The starting design is a nanobody that sits against PilH, a protein from Geobacteraceae, with its framework and first two CDR loops covering a helix and CDR3 reaching along a neighbouring strand.

The PilH target: MNSWPVLLVEDQPDDQFLTLRTLKKMKISNVAVANEGEEALRVLWGGIASDQRASSLPELIILDLRMPKVDGFQFLERMNTDDRMKRIPVIVLSSSPQESDKARCRALGVKAYLNKPLEPDAFNLVLKKISLS

The starting nanobody: QVQLVESGGGLVQAGGSLRLSCAASGSISRFNIVGWYRQAPGKERELVAAIEIASGGAYYADSVKGRFTISRDNAKNTVYLQMNSLKPEDTAVYYCAAVSWSSASLYWGQGTQVTVSS

Here is the predicted structure of the unmutated complex.
Amino acid sequence: MNSWPVLLVEDQPDDQFLTLRTLKKMKISNVAVANEGEEALRVLWGGIASDQRASSLPELIILDLRMPKVDGFQFLERMNTDDRMKRIPVIVLSSSPQESDKARCRALGVKAYLNKPLEPDAFNLVLKKISLS
Amino acid sequence: QVQLVESGGGLVQAGGSLRLSCAASGSISRFNIVGWYRQAPGKERELVAAIEIASGGAYYADSVKGRFTISRDNAKNTVYLQMNSLKPEDTAVYYCAAVSWSSASLYWGQGTQVTVSS
């Protein structure tokens, strides 16, 4: 399989579990997980993470904003410096959204800003938006 | 706080048409995407159609392609679902739902009943 549908960038194990459970319920498997922004950048720019993701880019990134080392905003800014990487759609999933965070994410090209836990109906709508572009 | 109110449901004979309306209490330009879901008794809720508010791009489930048309009217802050060539299997409660740019939550209407008799 050459496609790699989802990269989940999330540092909290409980939140990883809940998100992966929703994705599995929606028949989305083959999800790679990066535990923070620096690891996510290494995976995307060709670092070794697993044998299932090495040569292709994900079709979607689900991103937490608040992470150690490289946070979600620093991650988004880095993605926007590269023409290939900035084309990858990003959905932000956050536990306590601030209004300034939402506006900043939108300005950085994020496709949607959703609350944790990932809710299937909201995610389904956002996936249809992404498939339209 | 945004409210969504559906209207336009009712009883119609197979082959007939209905137009559903989803009226927002505020500007729909703040929505990212709006969809119509339906739920028949004993079945899971399914997404029927969706419209990206900024572009007007539309998605349709295979079961309704060619029969249903989703549209928006920014001046009236309303999203429409035109339903043509209705079949008994289209019988359901239809719900309007929206993802907002300013709120990370999904907004739901209360639903409107559509009943298609043979």

Numbering runs sequentially along each chain and follows no antibody scheme. At one end of the helix, the target's D121 meets the binder's Y37, R45, L106 and W108. In the middle, the target's L125 lies against the binder's I33, L47 and V99. Further along, target lysines K128 and K129 meet the binder's Y59 and E52, respectively. All structures and outcomes here are computed, with nothing measured in a lab. Each trial modifies the best design so far, called the incumbent, and is compared with it.

What does Y59→W do, at a CDR2 position where tyrosine rests against the target's K128? Predicted affinity increases, and this design becomes the incumbent. Tryptophan keeps the same partner, so its broader ring probably covers the hydrocarbon part of the lysine better.

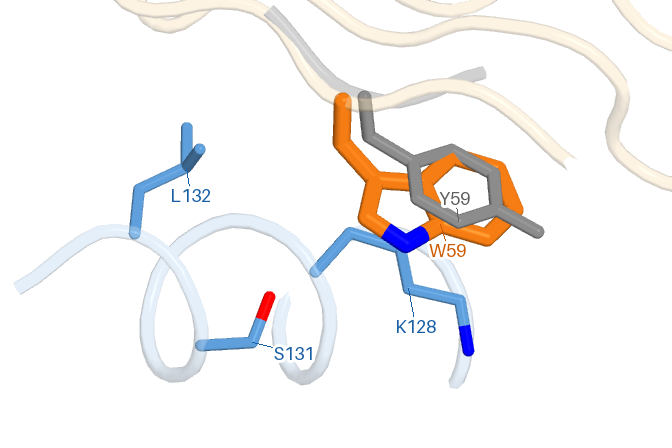
Y59→W beside target K128, S131 and L132, with the old side chain gray, the new one orange and target residues blue. In every panel, a dashed line is a polar contact in that particular model; the description keeps to bonds found in a majority of the models.

How does I33→D/S100→W/W101→V/S105→P fare? In CDR1, I33 touches target L125 and K129. In CDR3, W101 lies against target R106, K111 and A112, S105 grazes N115, and S100 has no lasting partner. Predicted affinity is much lower, and the binder can no longer be placed reliably. A charge beside the target's leucine could be costly, but none of the four changes can be singled out.

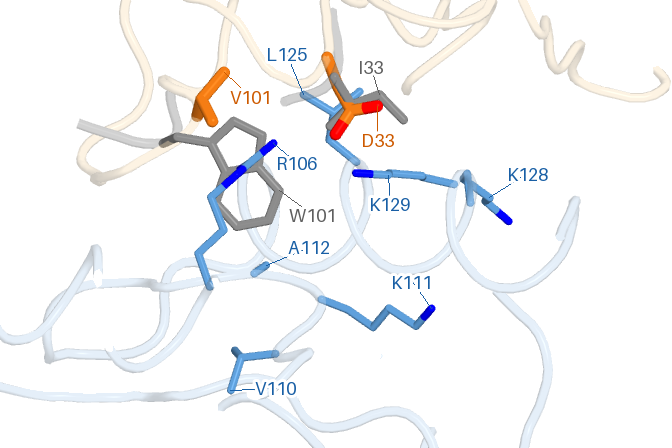
W101→V and I33→D, with target R106, K111, A112, L125 and K129.

What about S100→Y alone, replacing that unpartnered CDR3 serine? Predicted affinity decreases. Tyrosine finds no steady partner either, while the binder's neighbouring V99 loses its hold on target A122 and V126. The ring may disturb the loop without adding anything to the interface.

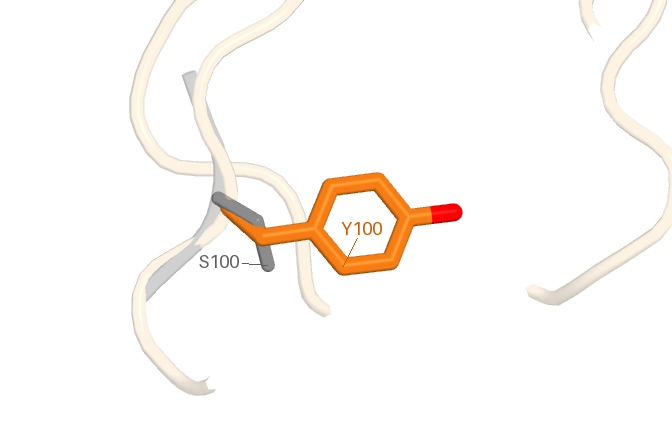
S100→Y, with no target residue near enough to draw.

Does V34→I matter, given that this CDR1 valine only brushes the target's L125? Predicted affinity is about the same, so valine stays. Isoleucine makes equally faint contact, suggesting that its extra carbon has little to press against.

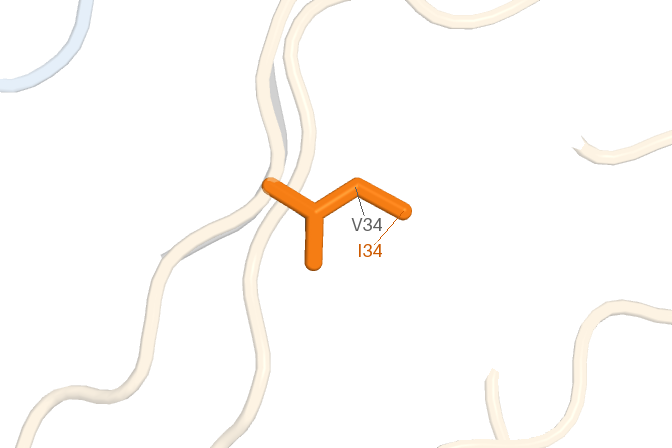
V34→I, with no target residue within drawing range.

What happens with W59→F, which swaps the ring resting on the target's K128? Predicted affinity is lower. Phenylalanine still meets the lysine, but like tyrosine it trails tryptophan. Since the smaller ring loses with or without a hydroxyl, ring area looks like the useful property.

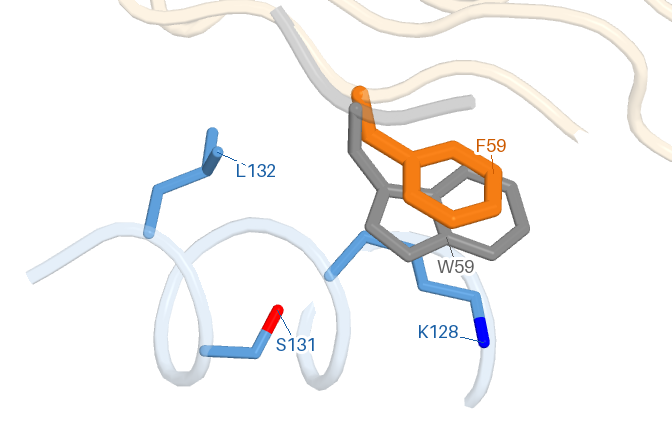
W59→F beside target K128, S131 and L132.

How does the interface respond to E52→R, where the CDR2 glutamate lies along the target's K129 and forms a salt bridge with it? Predicted affinity decreases sharply. Arginine settles against target L132 and S133 instead, and the binder's N32 and S102 lose hydrogen bonds to target K111 and K102. The likely cause is the loss of a complementary charge, perhaps compounded by repulsion from the lysine.

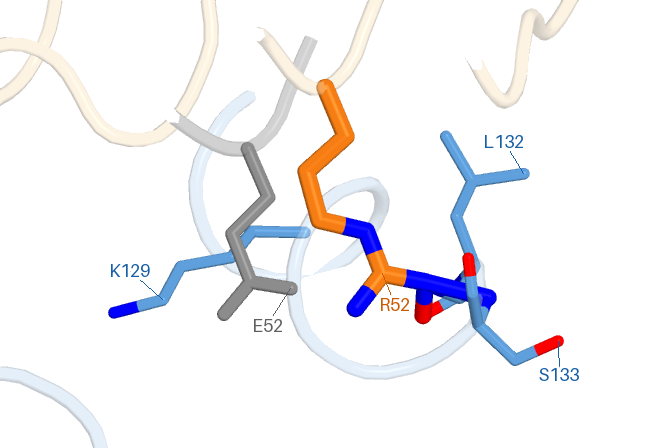
E52→R with target K129, L132 and S133.

What comes of I33→T/A50→S/V99→T/L106→I? All four face the target helix: I33 touches L125 and K129, A50 skims L125 and K128, V99 meets A122 and V126, and L106 covers D121 and A122. The result is a much lower predicted affinity. T33 lets go of target K129 and T99 of V126, although I106 adds L125. Three new hydroxyls plausibly suit this greasy patch poorly, since burying them costs contact with water, but their separate effects are unknown.

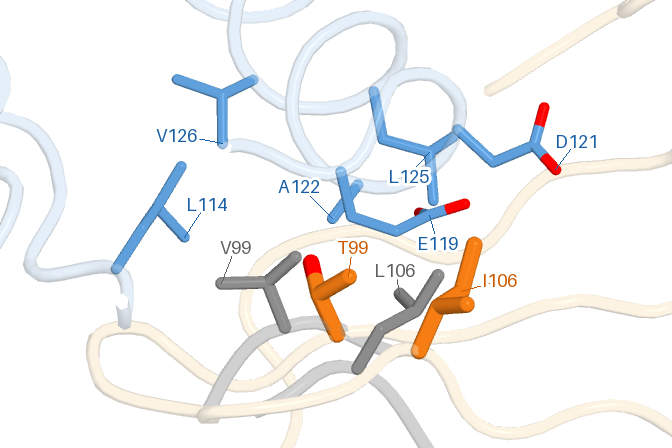
L106→I and V99→T near target D121, A122, L125 and V126.

What is the effect of N32→S in CDR1, where asparagine hydrogen-bonds to the target's K129 and the backbone of K111? Predicted affinity hardly moves, and the incumbent stands. Serine still touches K129 but makes neither bond, while the binder's W59 gains target L132 and W101 gains V110 and Y113. Either those bonds are worth little or the new packing offsets them.

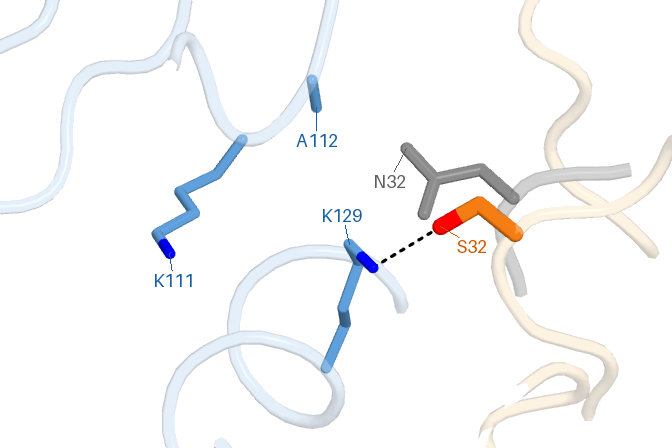
N32→S with target K111, A112 and K129.

Where does N32→W/W59→I/S100→T/A104→P lead? It replaces the same asparagine, the ring on target K128, the unpartnered serine, and a CDR3 alanine lying on target Y113, L114 and N115. Predicted affinity decreases steeply, with no trustworthy pose to inspect. Removing W59 may contribute, as may proline's inability to donate a backbone hydrogen bond beside a strand.

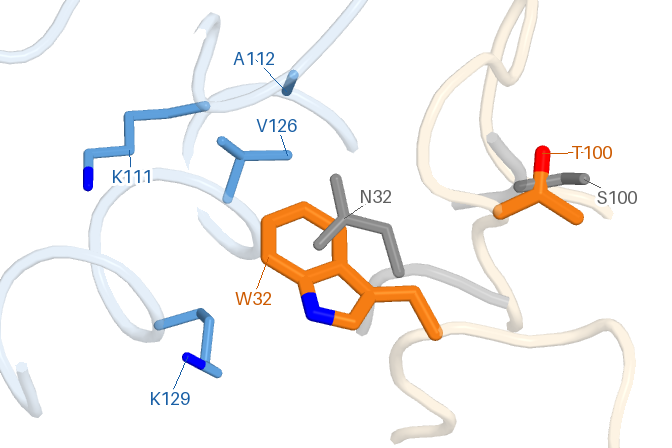
N32→W and S100→T with target K111, A112, V126 and K129.

And W59→Y/W101→L, which exchanges the tryptophan on target K128 and the one on target R106, K111 and A112? Predicted affinity is far lower. Y59 keeps K128, but L101 loses K111, and the binder's N32 gives up its hydrogen bonds. Returning to tyrosine undoes the earlier gain and probably explains part of the drop; leucine's own share is untested.

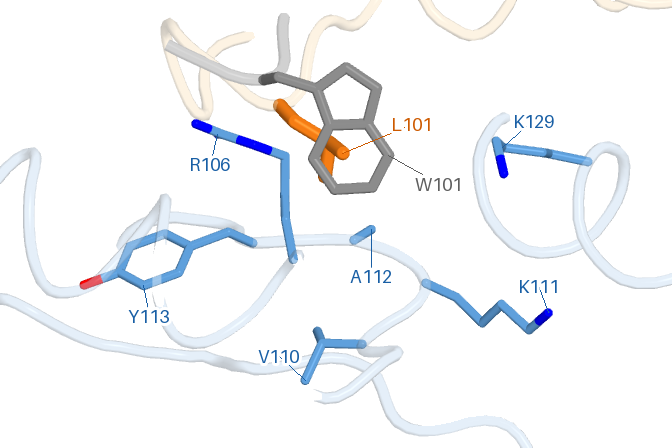
W101→L among target R106, V110, K111, A112 and Y113.

What if E52→N puts a neutral amide in place of the acid paired with target K129? There is a large decrease in predicted affinity. Asparagine touches target L132 instead, and the hydrogen bonds from the binder's N32 disappear again. With both neutral and positive replacements faring badly, the negative charge appears to be what counts.

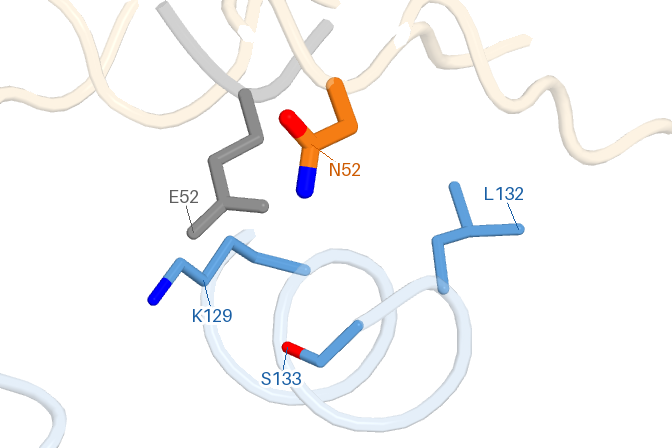
E52→N with target K129, L132 and S133.

How does G57→D/S100→A/S102→W/A104→F compare? G57 in CDR2 just reaches target L132, S100 has no steady contact, the S102 backbone bonds to target K102, and A104 lies on the strand from Y113 to N115. Predicted affinity is lower. D57 now packs against L132, and both new rings meet K102, but F104 leaves L114 and the binder's V99 leaves V126. The added bulk may unsettle CDR3, though the contacts identify no single cause.

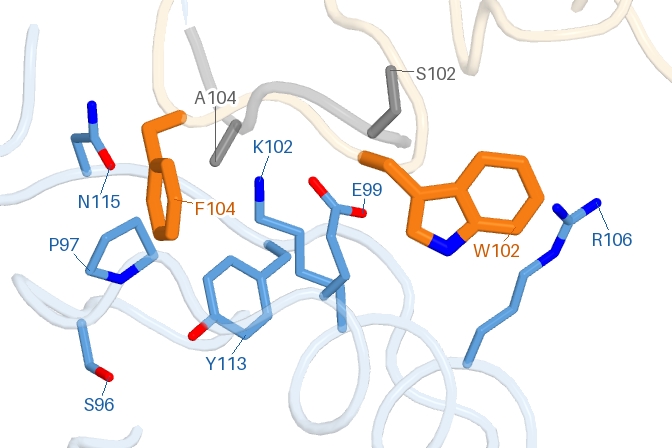
A104→F and S102→W near target K102, Y113 and N115.

What follows from A104→G/S105→K, changing that alanine on the strand and the serine that grazes target N115? Predicted affinity is higher, and both changes join W59 in the incumbent. G104 gives up alanine's packing but pairs backbone to backbone with N115, and the binder's S103 gains a backbone hydrogen bond to the same residue. K105 scarcely touches it. Glycine's flexibility may let the loop fit the strand more closely, although the lysine could contribute too.

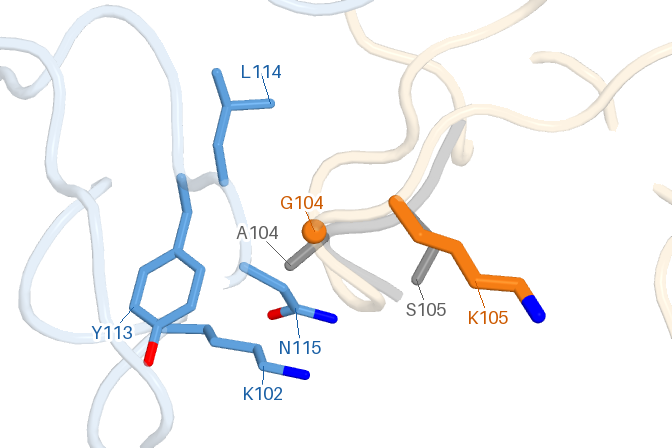
A104→G and S105→K beside target Y113, L114 and N115.

How does CDR3 take A98→Y/S102→R/S103→G/G104→R? A98 is at the fringe of target L125, while the S102 backbone bonds to target K102 and those of S103 and G104 to N115. Predicted affinity decreases greatly, and the binder shifts position. Y98 finds no stable partner and G103 loses its bond. R104 keeps its backbone pairing but brings a positive charge close to the target's K102, a plausible source of repulsion.

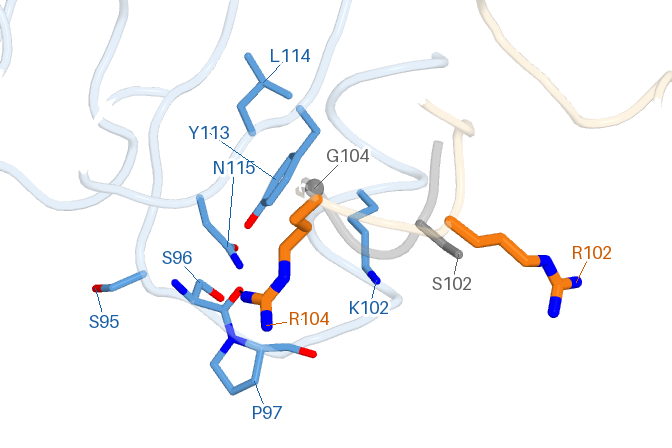
G104→R and S102→R near target P97, K102 and N115.

What of S100→R/S102→D/S103→L/G104→H, which alters the same three backbone-bonded residues and a serine now skimming target Y113? Predicted affinity comes out much lower. H104 touches target P97 and hydrogen-bonds to K102 and N115, but D102 and L103 lose their backbone bonds and R100 has no steady partner. The new contacts apparently cannot make up for a poorer fit of the loop.

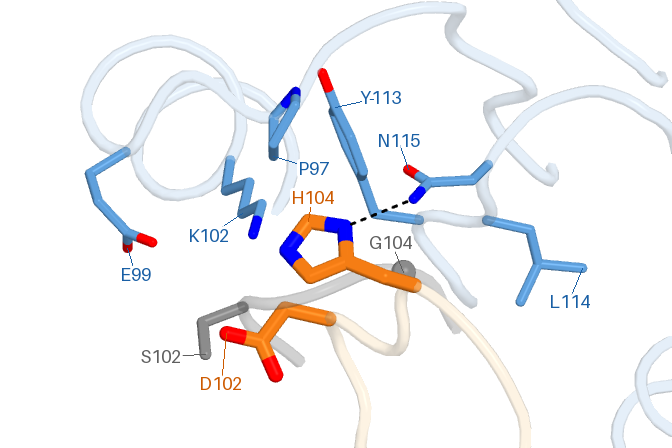
G104→H and S102→D near target P97, K102, Y113 and N115.

What does L106→I do by itself, where leucine covers target D121 and A122? Predicted affinity is essentially unchanged, and leucine remains. Isoleucine holds the same partners, and the binder's I33 picks up target V126. This hints that the hydroxyl-bearing changes drove the earlier loss involving I106, though the incumbent has since changed.

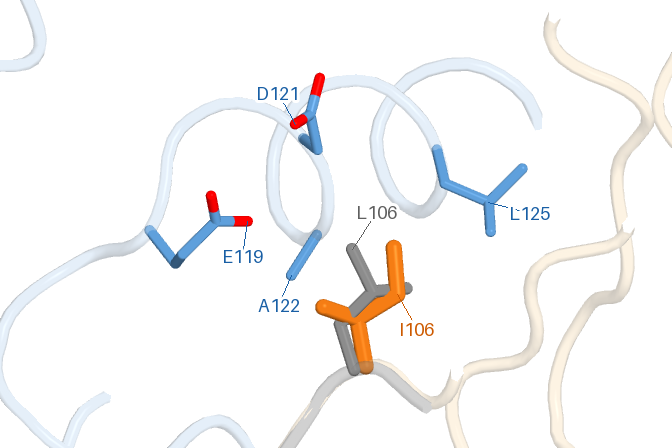
L106→I with target E119, D121, A122 and L125.

How about W101→D/S102→R, replacing the ring on target R106 and K111 and the serine whose backbone bonds to target K102? Predicted affinity stays about level, and neither change is kept. D101 makes only glancing contacts, while R102 preserves the backbone bond. Elsewhere, the binder's Y37 and V99 gain target L125, and Y37 bonds to N124. These gains may compensate, so the tryptophan seems dispensable in this setting.

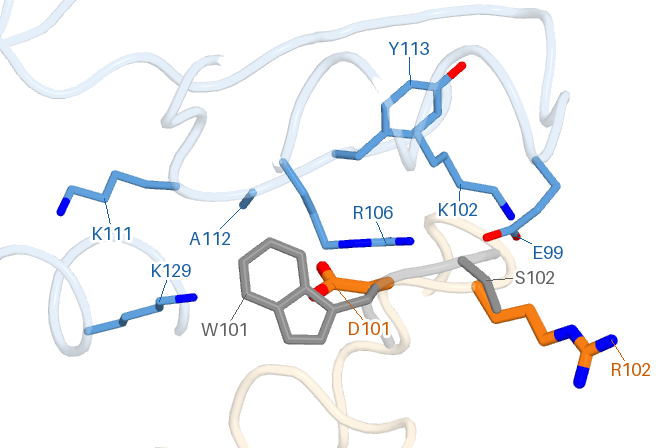
W101→D and S102→R among target K102, R106, K111, A112 and Y113.

What results from N32→L/E52→D/S102→T/L106→P? N32 hydrogen-bonds to target K111 and K129, E52 pairs with K129, S102 bonds to target K102, and L106 covers D121 and A122. Predicted affinity increases, and all four changes are carried forward. The shorter D52 retains the salt bridge, L32 rests against K129, and P106 adds target L125, as do the binder's Y37 and V99. Hydrogen bonds from binder positions 32, 102 and 103 drop away. Better nonpolar coverage of the helix with the charge pair intact is a reasonable explanation, but the credit belongs to the group.

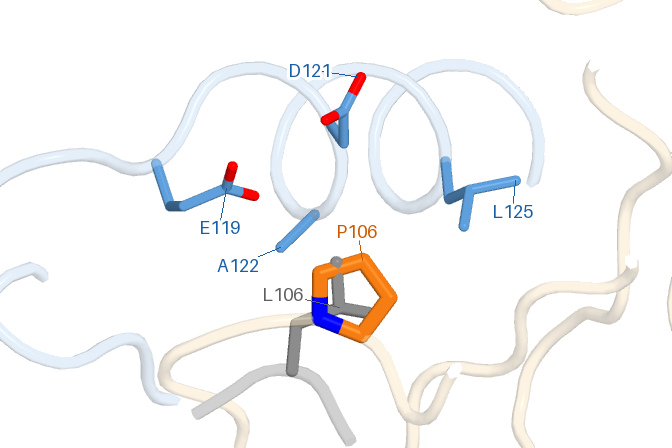
L106→P with target E119, D121, A122 and L125.

That incumbent is the best design overall, with a predicted affinity far higher than the start's. It carries N32→L/E52→D/Y59→W/S102→T/A104→G/S105→K/L106→P.

Its sequence: QVQLVESGGGLVQAGGSLRLSCAASGSISRFLIVGWYRQAPGKERELVAAIDIASGGAWYADSVKGRFTISRDNAKNTVYLQMNSLKPEDTAVYYCAAVSWTSGKPYWGQGTQVTVSS

The finished complex is modelled with confidence, and its CDR3 contacts differ somewhat from those in the trial comparison. Here the binder's W101 nestles among target K102, C105, R106, V110, A112 and Y113, S103 pairs with the backbones of Y113 and N115, and K105 touches target E119.

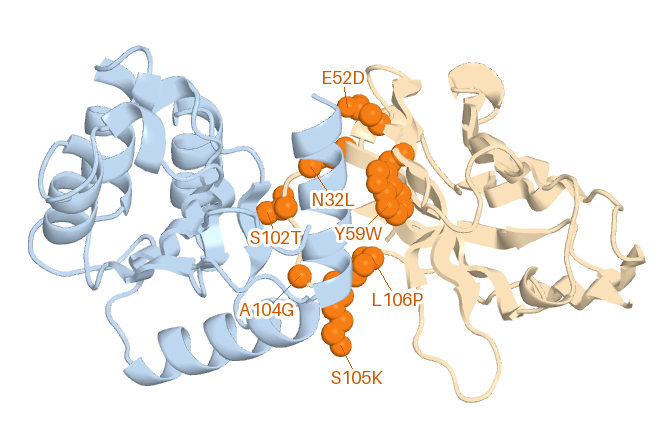
The whole final complex, with the target pale blue, the binder pale orange and side chains that differ from the start as orange spheres.

For a PilH binder, the predictions most clearly favor an acid at position 52 to pair with target K129, and tryptophan at 59 to cover K128. They also appear to favor nonpolar side chains at binder positions 33, 99 and 106 around target A122 and L125, and small residues at 103 and 104 that let CDR3 follow the strand, though that evidence comes mostly from combined changes. The framework's Y37, R45 and W108 hold target D121 in both the starting and final designs but are never varied. The binder's N32 hydrogen bonds are expendable, and even W101 can be replaced in one combination. The things to avoid are losing the acid at 52, shrinking the ring at 59 and, more tentatively, adding bulk at 100 or 104 or polar groups against the helix's hydrophobic face.